Reshaping a minibinder against a bacterial oxidoreductase domain

The binder covers a surface of strands, helices and loops on a bacterial pyruvate/ketoisovalerate oxidoreductase catalytic domain-containing protein, where nonpolar side chains mix with polar and charged ones.

Target sequence: MLVKILTAGSGGQGVLTMGNVLGNAAMMDDYFTTYLPSYGAAMRGGTANCIVCISDEEVASPVASTPDILVAMNQPSLIAFISRLEPGGQLIYNADLVDFVPERGDIDMFSAPVNQVARRLGSERSANMVMLGALIQMIKIIKIETIVTSIEMMIGSKKKRAESSIHAVQAGYDGFPFK

The starting minibinder has 64 residues, with two helices and a short strand: QKLSPETRELYRRAGRRFNYFMSDIDEDEGDEAIEKYLKAYNKDMNKKLGEKNGKEAFFLFDKR

Structure prediction before any mutation:
């Protein structure tokens, strides 16, 4: 088993934190995991993306020129990466910041209103965690409890922030597929 | 292609160090701090691995 997940967005959307939490949760569920973060030149308003590869075998290379799953946090990120998504792959995108999806008849597409959900929970900053929860429900390879543990390890320096993130990830998990 | 055991251990240690960094940063300054860390990490790993082209370096998160 090898799952290649590309998460893409802009600075301030917590894309790299999402990937770090995901990668460590996969490790805690006894997978071999690689994490390849990338940042654009301008952090605020710039691009951020990461590739997380999850496997039951040692991963030789983290290059995901053809990811199995695309998580798109905004319109520019979706446009930039949708052509790289493998035939038969899955797209989940932020319905609040994506106005249109280019046609790909060979993939499964899911929308998630992650900003709206996070705002209703009282912390729009946690939209990345709502998306992570939805992603976990969609792919079904990592336990939601393990994600919660990973959040506590990676974000736990501020207890209120960790609590908000845990509520957000649970809401995304419970809400997927949001229709 | 599998990495040598020595190279894998180098990336595994880097992953643990990055996780320590992520757990310690102030979230209000997180994006800027992360970018600064990654630039230094990429430079360090490219030097250690003999990469001339400034390749973005990855992390390994595994128990083995």
């Amino acid at each position: 088993m090898l799952v290649k997940i590309l998460t893409a967005g802009s600075g301030g959307q917590g894309v790299l934190t999402m990937g770090n939490v995901l990668g460590n949760a996969a490790m805690m569920d006894d997978y071999f995991t690689t994490y390849l973060p990338s940042y654009g030149a301008a952090m605020r308003g710039g691009t951020a993306n990461c590739i997380v590869c999850i496997s039951d075998e040692e991963v030789a290379s983290p290059v995901a020129s053809t990811p199995d799953i695309l998580v798109a946090m905004n319109q520019p990120s979706l446009i930039a990466f949708i052509s790289r998504l493998e035939p038969g792959g899955q797209l989940i995108y932020n319905a609040d910041l994506v106005d249109f999806v280019p046609e790909r008849g060979d993939i499964d597409m899911f929308s998630a209103p992650v900003n709206q959900v996070a705002r209703r929970l009282g912390s729009e900053r946690s939209a990345n965690m709502v998306m992570l929860g939805a992603l976990i429900q969609m792919i079904k390879i990592i336990k939601i409890e393990t994600i919660v543990t990973s959040i506590e390890m990676m974000i736990g320096s501020k207890k209120k922030r960790a609590e908000s993130s845990i509520h957000a990830v649970q809401a995304g998990y419970d809400g997927f597929p949001f229709k | 292609q599998k990495l040598s055991p020595e190279t894998r251990e180098l990336y595994r240690r880097a992953g643990r160090r990055f996780n320590y960094f992520m757990s310690d940063i102030d979230e209000d300054e997180g994006d800027e701090a992360i970018e600064k860390y990654l630039k230094a990490y990429n430079k360090d790993m490219n030097k250690k691995l003999g990469e001339k082209n400034g390749k973005e370096a990855f992390f390994l998160f595994d128990k083995r």

All structures and binding outcomes here are computed predictions, not measurements. Each mutant is compared with the parent sequence, the best design so far. Replaced residues are the binder's, and the residues they touch are the target's.

Problem. A mutant has isoleucine in place of Lys2, tyrosine in place of Arg8, leucine in place of Glu56 and arginine in place of Phe58. Lys2 grazes the target, Arg8 hydrogen-bonds to the Val59 backbone and Glu56 to Ser38, and Phe58 covers Thr34, Leu36 and Pro62. Would this mutant be predicted to lose grip?

Solution. Yes, its predicted grip loosens. Those hydrogen bonds vanish, and Arg58 rests only on Leu36. Either loss could be responsible.

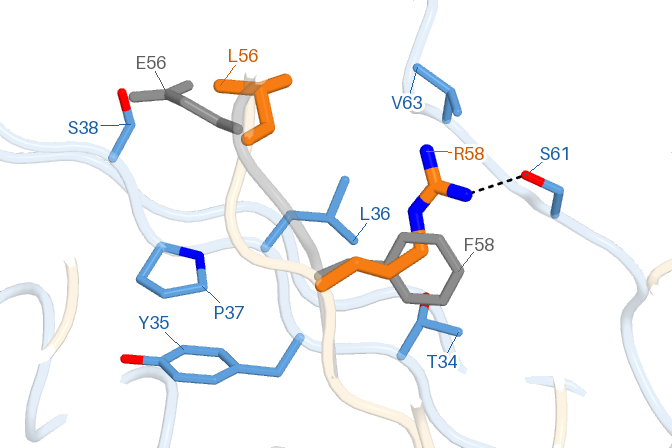
Arginine in place of Phe58 and leucine in place of Glu56 (old side chains gray, new orange), beside target Thr34, Leu36 and Ser38 (blue). These views use one predicted model apiece and draw its polar contacts as dashes; the discussion ignores those that don't recur across predictions.

Problem. Helical residue Ser23 skims target Met153 and Met154, while Leu38, in the second helix, leans on Pro37. Could lysine in place of Ser23 and tyrosine in place of Leu38 cost some predicted grip?

Solution. No, the modelled grip tightens, and this becomes the parent sequence. Tyr38 spans Leu36 and Pro37, while Lys23 makes little contact. The broader ring may explain the gain, though neither replacement is tested alone.

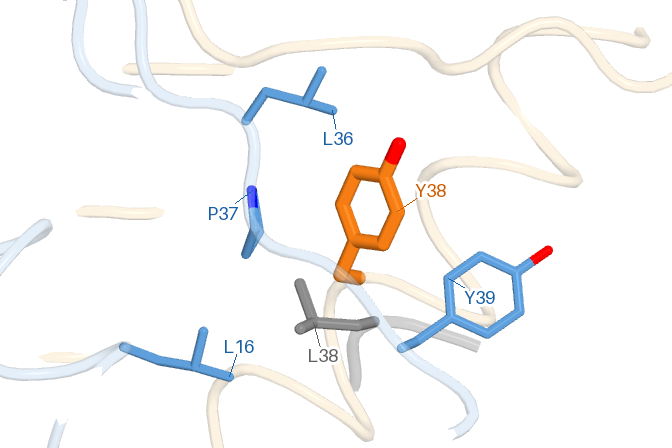
Tyrosine in place of Leu38, near target Leu36, Pro37 and Tyr39.

Problem. Asn19, in the first helix, hydrogen-bonds to target Asn24, and Lys63, in the tail, lies against Met27. With leucine in place of Asn19 and proline in place of Lys63, is predicted affinity lost or gained?

Solution. Predicted affinity is gained, and both are kept. Leu19 meets Asn24 and Met27, and Pro63 nestles among Met27, Asp30, Tyr31 and Phe32. Nonpolar cover around Met27 plausibly outweighs the lost hydrogen bond.

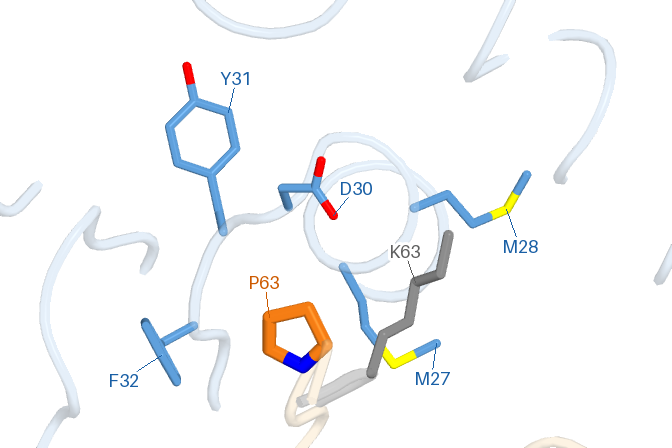
Proline in place of Lys63, near target Met27, Tyr31 and Phe32.

Problem. On the binder's strand, Phe59 touches target Tyr35 and Pro37, and Phe61 touches Gly23, Met27, Thr33 and Tyr35. Is leucine in place of each expected to increase affinity?

Solution. No, a large decrease is expected. The backbone hydrogen bonds between the strands survive, but Leu59 loses Pro37 and Leu61 loses Tyr35. Leucine apparently lacks the reach of a flat ring.

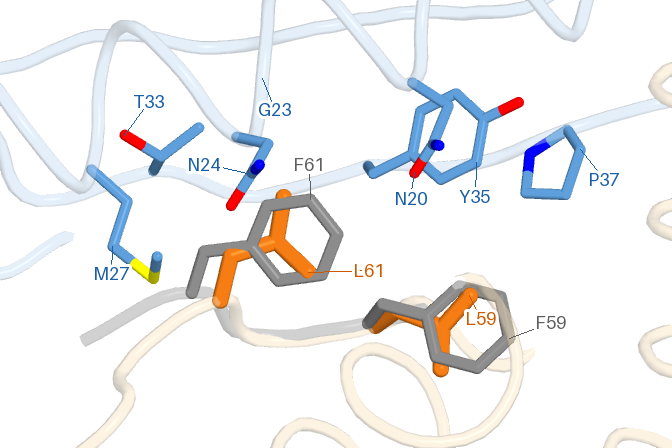
Leucine in place of Phe59 and Phe61, near target Met27, Tyr35 and Pro37.

Problem. Lys23 brushes the target from Met153 to Gly156, and Pro63 sits against Met27 and Phe32. Would a mutant with phenylalanine in place of Lys23 and methionine in place of Pro63 lose predicted grip?

Solution. Yes, its predicted grip loosens greatly. It cannot be placed reliably on the target, so contacts offer no explanation. Losing proline's rigidity is one possibility.

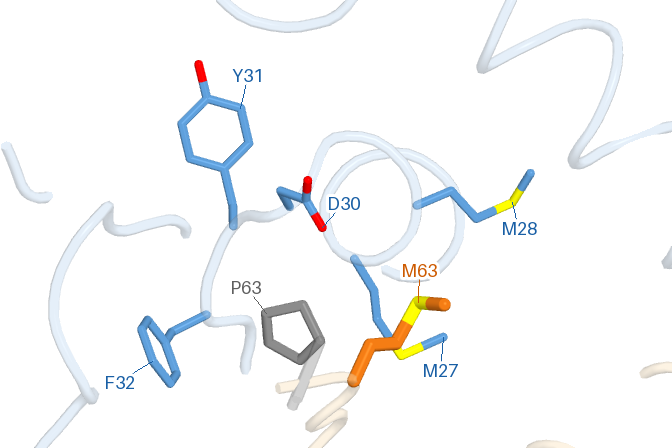
Methionine in place of Pro63, near target Met27, Tyr31 and Phe32.

Problem. Arg8 forms a salt bridge with target Glu58, and Leu60 grazes Thr33 and Thr34. Between the binder's helices, Ile25 skims Met154, while Glu27 touches Met129, Ile155 and Arg161 and hydrogen-bonds to Ser165. Could tyrosine in place of Arg8, valine in place of both Ile25 and Leu60, and isoleucine in place of Glu27 cost predicted grip?

Solution. No, the modelled grip tightens, and all four enter the parent sequence. Val25 and Ile27 close around Met154, and the Ile27 backbone bonds to Ser157. Tyr8 still touches Glu58, and Val60 stays peripheral. Burying the greasy methionine is a plausible reason, but no replacement is isolated.

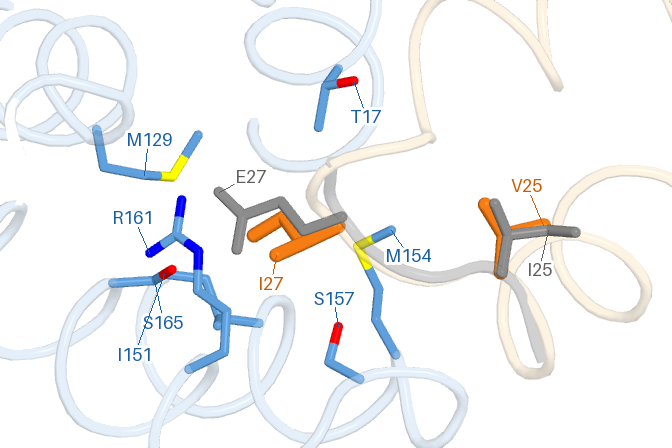
Isoleucine in place of Glu27 and valine in place of Ile25, near target Met154, Ser157 and Arg161.

Problem. Phe18, in the first helix, rests on target Tyr35, and loop residue Asp28 pairs with the positive Arg125 and Arg161. Are tyrosine in place of Phe18 and glutamate in place of Asp28 expected to increase affinity?

Solution. No, little change is expected, and the parent sequence stays. Tyr18 adds a hydrogen bond to Asn20, while Glu28 pairs only with Arg125. Gain and loss may cancel.

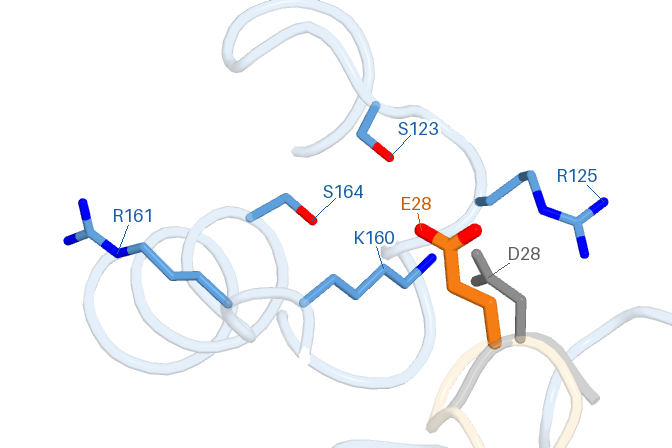
Glutamate in place of Asp28, near target Arg125 and Arg161.

Problem. Gly30, in the second helix, scarcely reaches target Thr17, while Phe61 sits among Gly23, Met27, Thr33 and Tyr35. Would histidine in place of each loosen the predicted grip?

Solution. Yes, the predicted grip loosens. His30 gains Thr17 and Met154, but the His61 side chain keeps only Met27. A smaller, more polar ring probably fills this site poorly.

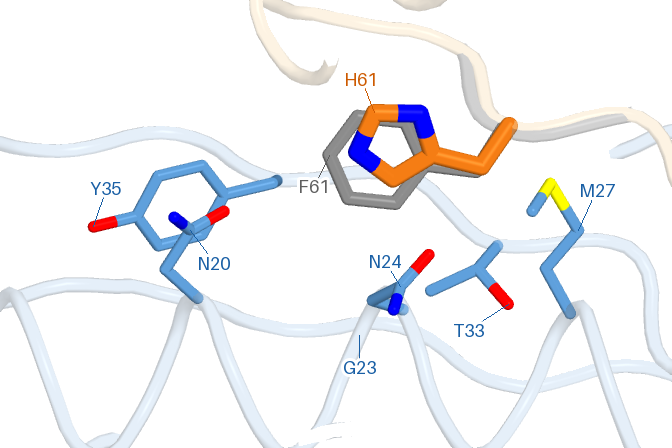
Histidine in place of Phe61, near target Gly23, Met27 and Tyr35.

Problem. Helical Glu35 grazes target Leu16, and loop residue Phe58 covers Thr34, Leu36 and Pro62. Could tryptophan in place of Glu35 and methionine in place of Phe58 cost predicted grip?

Solution. No, the computed grip stays about as before, and neither is kept. Trp35 reaches Ser38 and Tyr39, while Met58 retains Thr34 and Pro62. Methionine may be an adequate nonpolar substitute, or tryptophan may offset a loss.

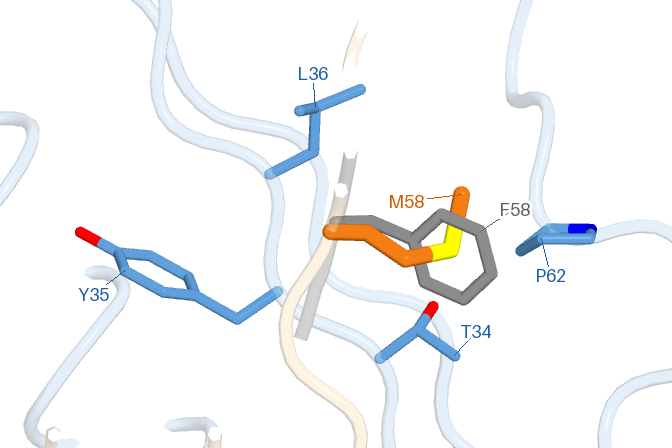
Methionine in place of Phe58, near target Thr34, Leu36 and Pro62.

Problem. Val25 touches target Met154, and Phe59 spans Tyr35 and Pro37. With leucine in place of Val25 and isoleucine in place of Phe59, does the mutant lose or gain predicted affinity?

Solution. It loses predicted affinity. Leu25 only brushes Met154, and Ile59 misses Pro37. The longer loop residue may fit less snugly, and the missing ring probably contributes.

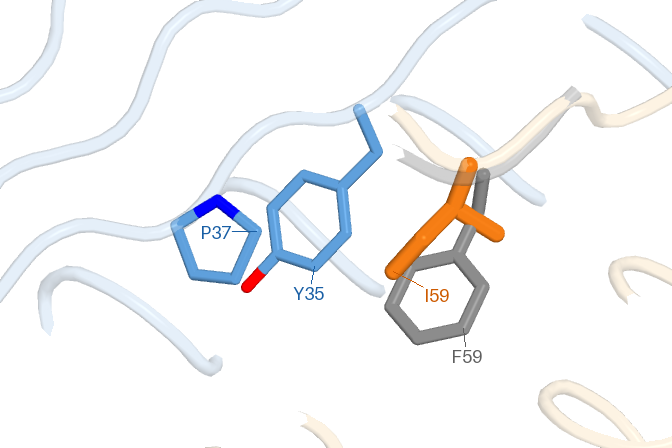
Isoleucine in place of Phe59, near target Tyr35 and Pro37.

Problem. Asp28 bridges target Arg125 and Arg161, and Phe59 lies over Tyr35 and Pro37. Are leucine in place of Asp28 and valine in place of Phe59 expected to increase affinity?

Solution. No, a decrease is expected. Leu28 touches the arginines but cannot balance their charge, and Val59 falls short of Pro37. Both could matter.

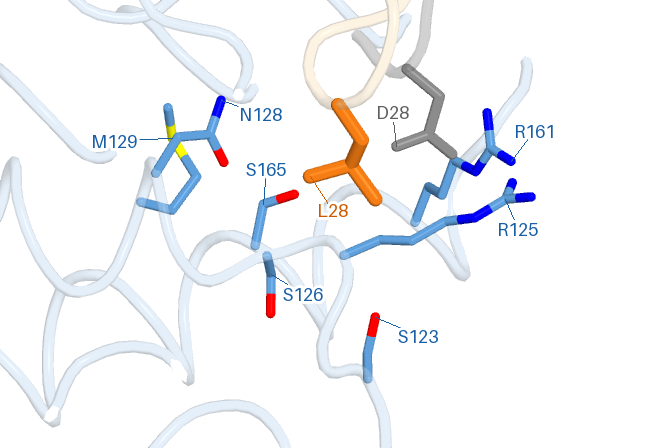
Leucine in place of Asp28, near target Arg125, Ser126 and Arg161.

Problem. Loop residue Asp26 hydrogen-bonds to target Ser157, and Ile34, in the second helix, presses against Leu16 and Pro37. Would a mutant with glutamine in place of Asp26 and glutamate in place of Ile34 lose predicted grip?

Solution. Yes, its predicted grip loosens sharply, although Gln26 hydrogen-bonds to Lys158 and Glu34 to Tyr35 and Tyr39. These bonds probably fail to repay the cost of moving a charge from water into nonpolar surroundings.

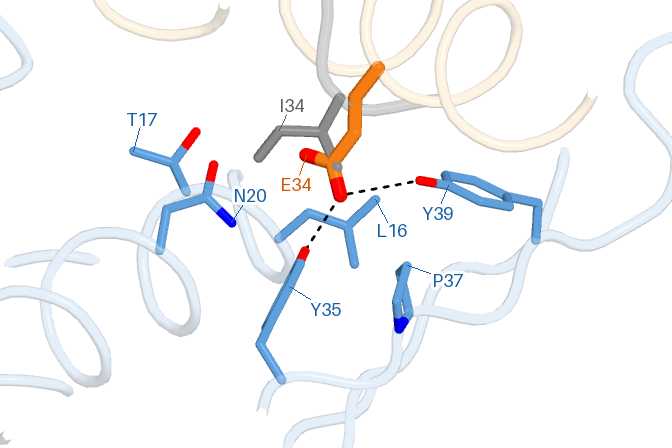
Glutamate in place of Ile34, near target Leu16, Tyr35 and Tyr39.

Problem. Lys23 bonds through its backbone to target Ile155 and Gly156, and Phe59 covers Tyr35 and Pro37. Could methionine in place of Lys23 and tyrosine in place of Phe59 cost predicted grip?

Solution. No, the modelled grip is about the same, and the parent sequence stays. Met23 keeps the backbone bonds, and Tyr59 still reaches Tyr35 and Pro37, suggesting that either aromatic ring serves.

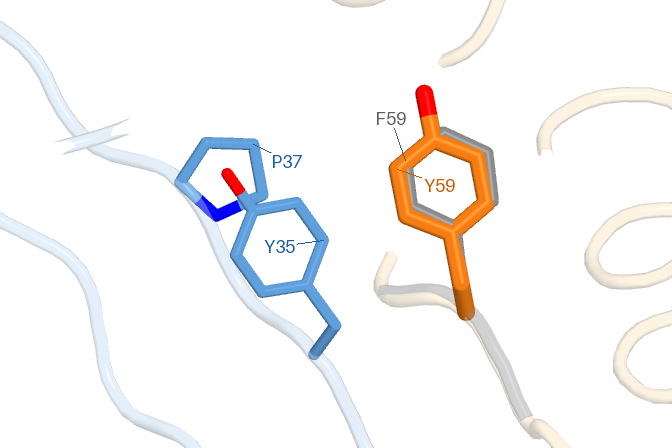
Tyrosine in place of Phe59, near target Tyr35 and Pro37.

Problem. Asp26 bonds to target Ser157, and Phe61 contacts Gly23, Met27, Thr33 and Tyr35. With serine in place of Asp26 and tyrosine in place of Phe61, is predicted affinity lost or gained?

Solution. Neither is predicted, so the mutant is not kept. Ser26 loses the Ser157 bond, while Tyr61 preserves the ring's contacts and hydrogen-bonds to Asn20. The site seems to have room for a hydroxyl.

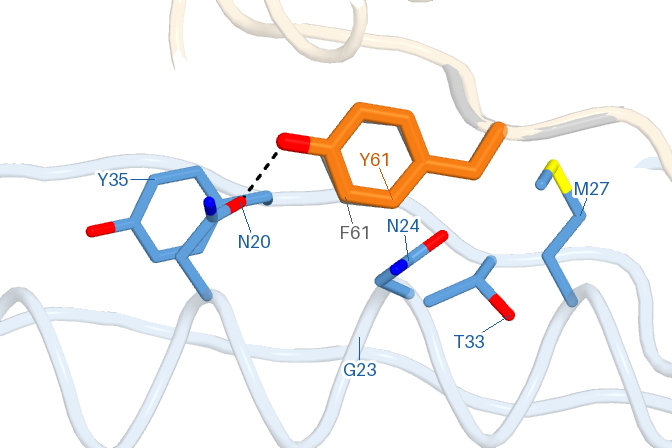
Tyrosine in place of Phe61, near target Asn20, Met27 and Tyr35.

Problem. Leu19 touches target Asn24 and Met27, and Asp31, in the second helix, hydrogen-bonds to the backbone from Gly14 to Thr17. Are phenylalanine in place of Leu19 and leucine in place of Asp31 expected to increase affinity?

Solution. No, a large decrease is expected, and no dependable bound structure emerges. A leucine side chain cannot accept hydrogen bonds from backbone amides, which may remove an anchor. Crowding by Phe19 is also possible.

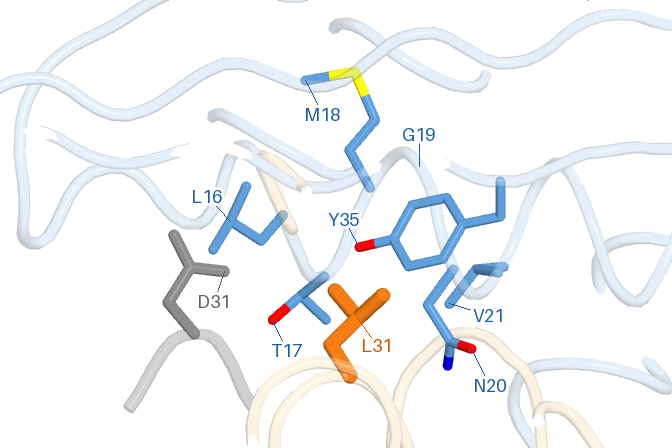
Leucine in place of Asp31, with the mutant laid onto the parent's pose, near target Leu16, Thr17 and Asn20.

Problem. A mutant has proline in place of Lys2, isoleucine in place of Val25, leucine in place of Tyr38 and tyrosine in place of Phe61. Lys2 grazes target Ala60, Val25 touches Met154, Tyr38 covers Leu36, Pro37 and Tyr39, and Phe61 lies by Met27 and Tyr35. Would it lose predicted grip?

Solution. Yes, its predicted grip loosens. Ile25 only skims Met154, and Leu38 loses Leu36. Since Pro2 stays peripheral and Tyr61 appears tolerated in an earlier mutant, these returns to starting residues are the likelier causes.

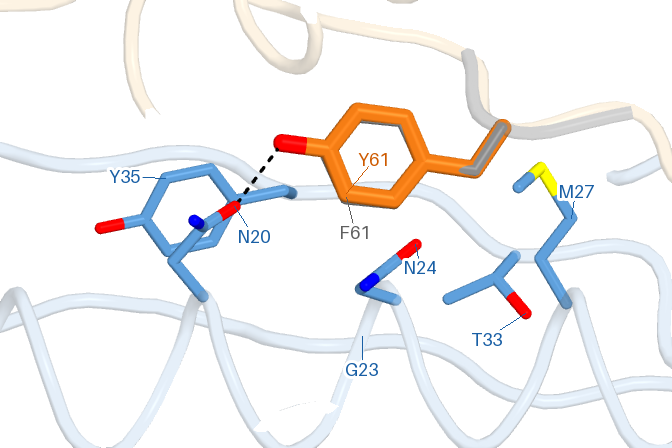
Tyrosine in place of Phe61, near target Asn20, Asn24 and Met27.

Problem. Asp26 bonds to target Ser157, and the binder's helical Lys39 brushes target Tyr39. Could alanine in place of Asp26 and arginine in place of Lys39 cost predicted grip?

Solution. No, the computed grip stays much as before, and neither is kept. Both new residues make little contact, so the lost Ser157 bond seems dispensable.

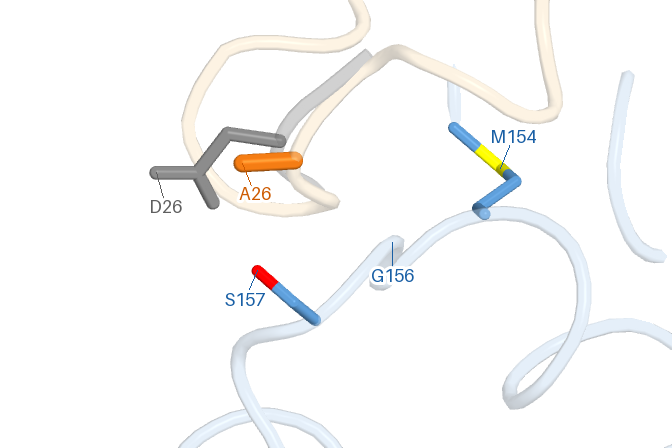
Alanine in place of Asp26, near target Met154, Gly156 and Ser157.

Problem. Lys2 skims target Ala60, Asp26 bonds to Ser157, Asp28 pairs with Arg125 and Arg161, and Phe59 covers Tyr35 and Pro37. With glycine in place of Lys2, asparagine in place of both Asp26 and Asp28, and aspartate in place of Phe59, is predicted affinity lost or gained?

Solution. Much predicted affinity is lost, and the mutant's placement is too uncertain to read contacts. Trading a nonpolar ring for a charge probably hurts, as may removing the acid that faces the arginines.

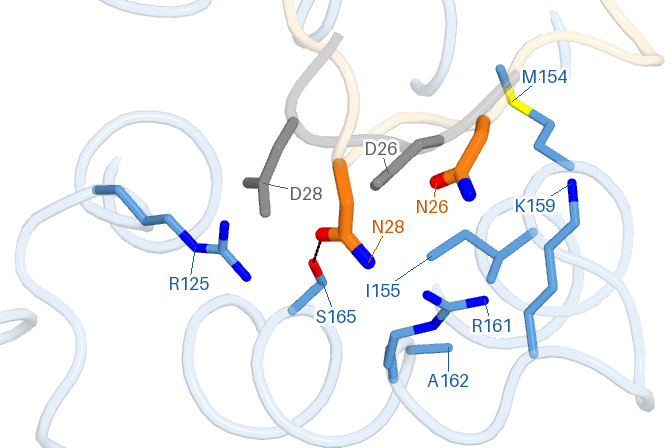
Asparagine in place of Asp26 and Asp28, near target Arg125, Met154 and Arg161.

The best design overall is the sixth mutant, predicted to bind far better than the start. It carries the replacements Tyr8, Leu19, Lys23, Val25, Ile27, Tyr38, Val60 and Pro63.

Final sequence: QKLSPETYELYRRAGRRFLYFMKDVDIDEGDEAIEKYYKAYNKDMNKKLGEKNGKEAFFVFDPR

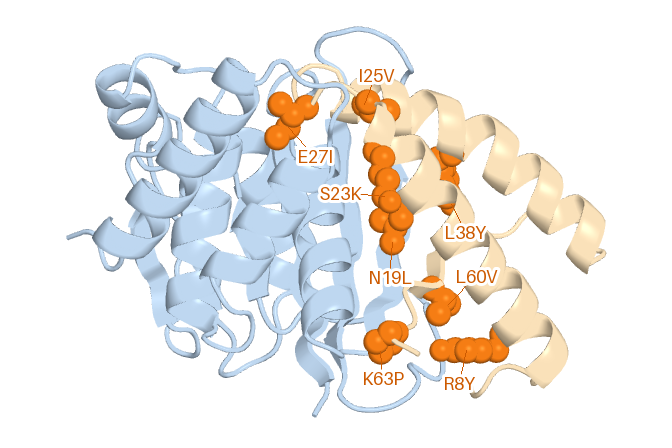
The final complex, with the target pale blue, the binder pale orange and side chains that differ from the start as orange spheres.

The predictions favor a binder strand paired with target Thr33 and Tyr35, bearing phenylalanine or tyrosine at binder positions 59 and 61. Around it, they favor nonpolar cover from binder Leu19 and Pro63 over target Met27, and from binder Ile34 and Tyr38 over target Pro37. Binder Val25 and Ile27 suit target Met154. Acids are favored where the target has partners for them: binder Asp28 at the arginines, and Asp31 at the backbone from target Gly14 to Thr17. Binder position 26 appears more forgiving.

Because the replacements come in groups, these preferences remain inferences. The predictions argue against aliphatic or charged residues at binder position 59, leucine or histidine at 61, side chains larger than valine at 25, an acid at 34, and giving up Pro63 or the acids at 28 and 31.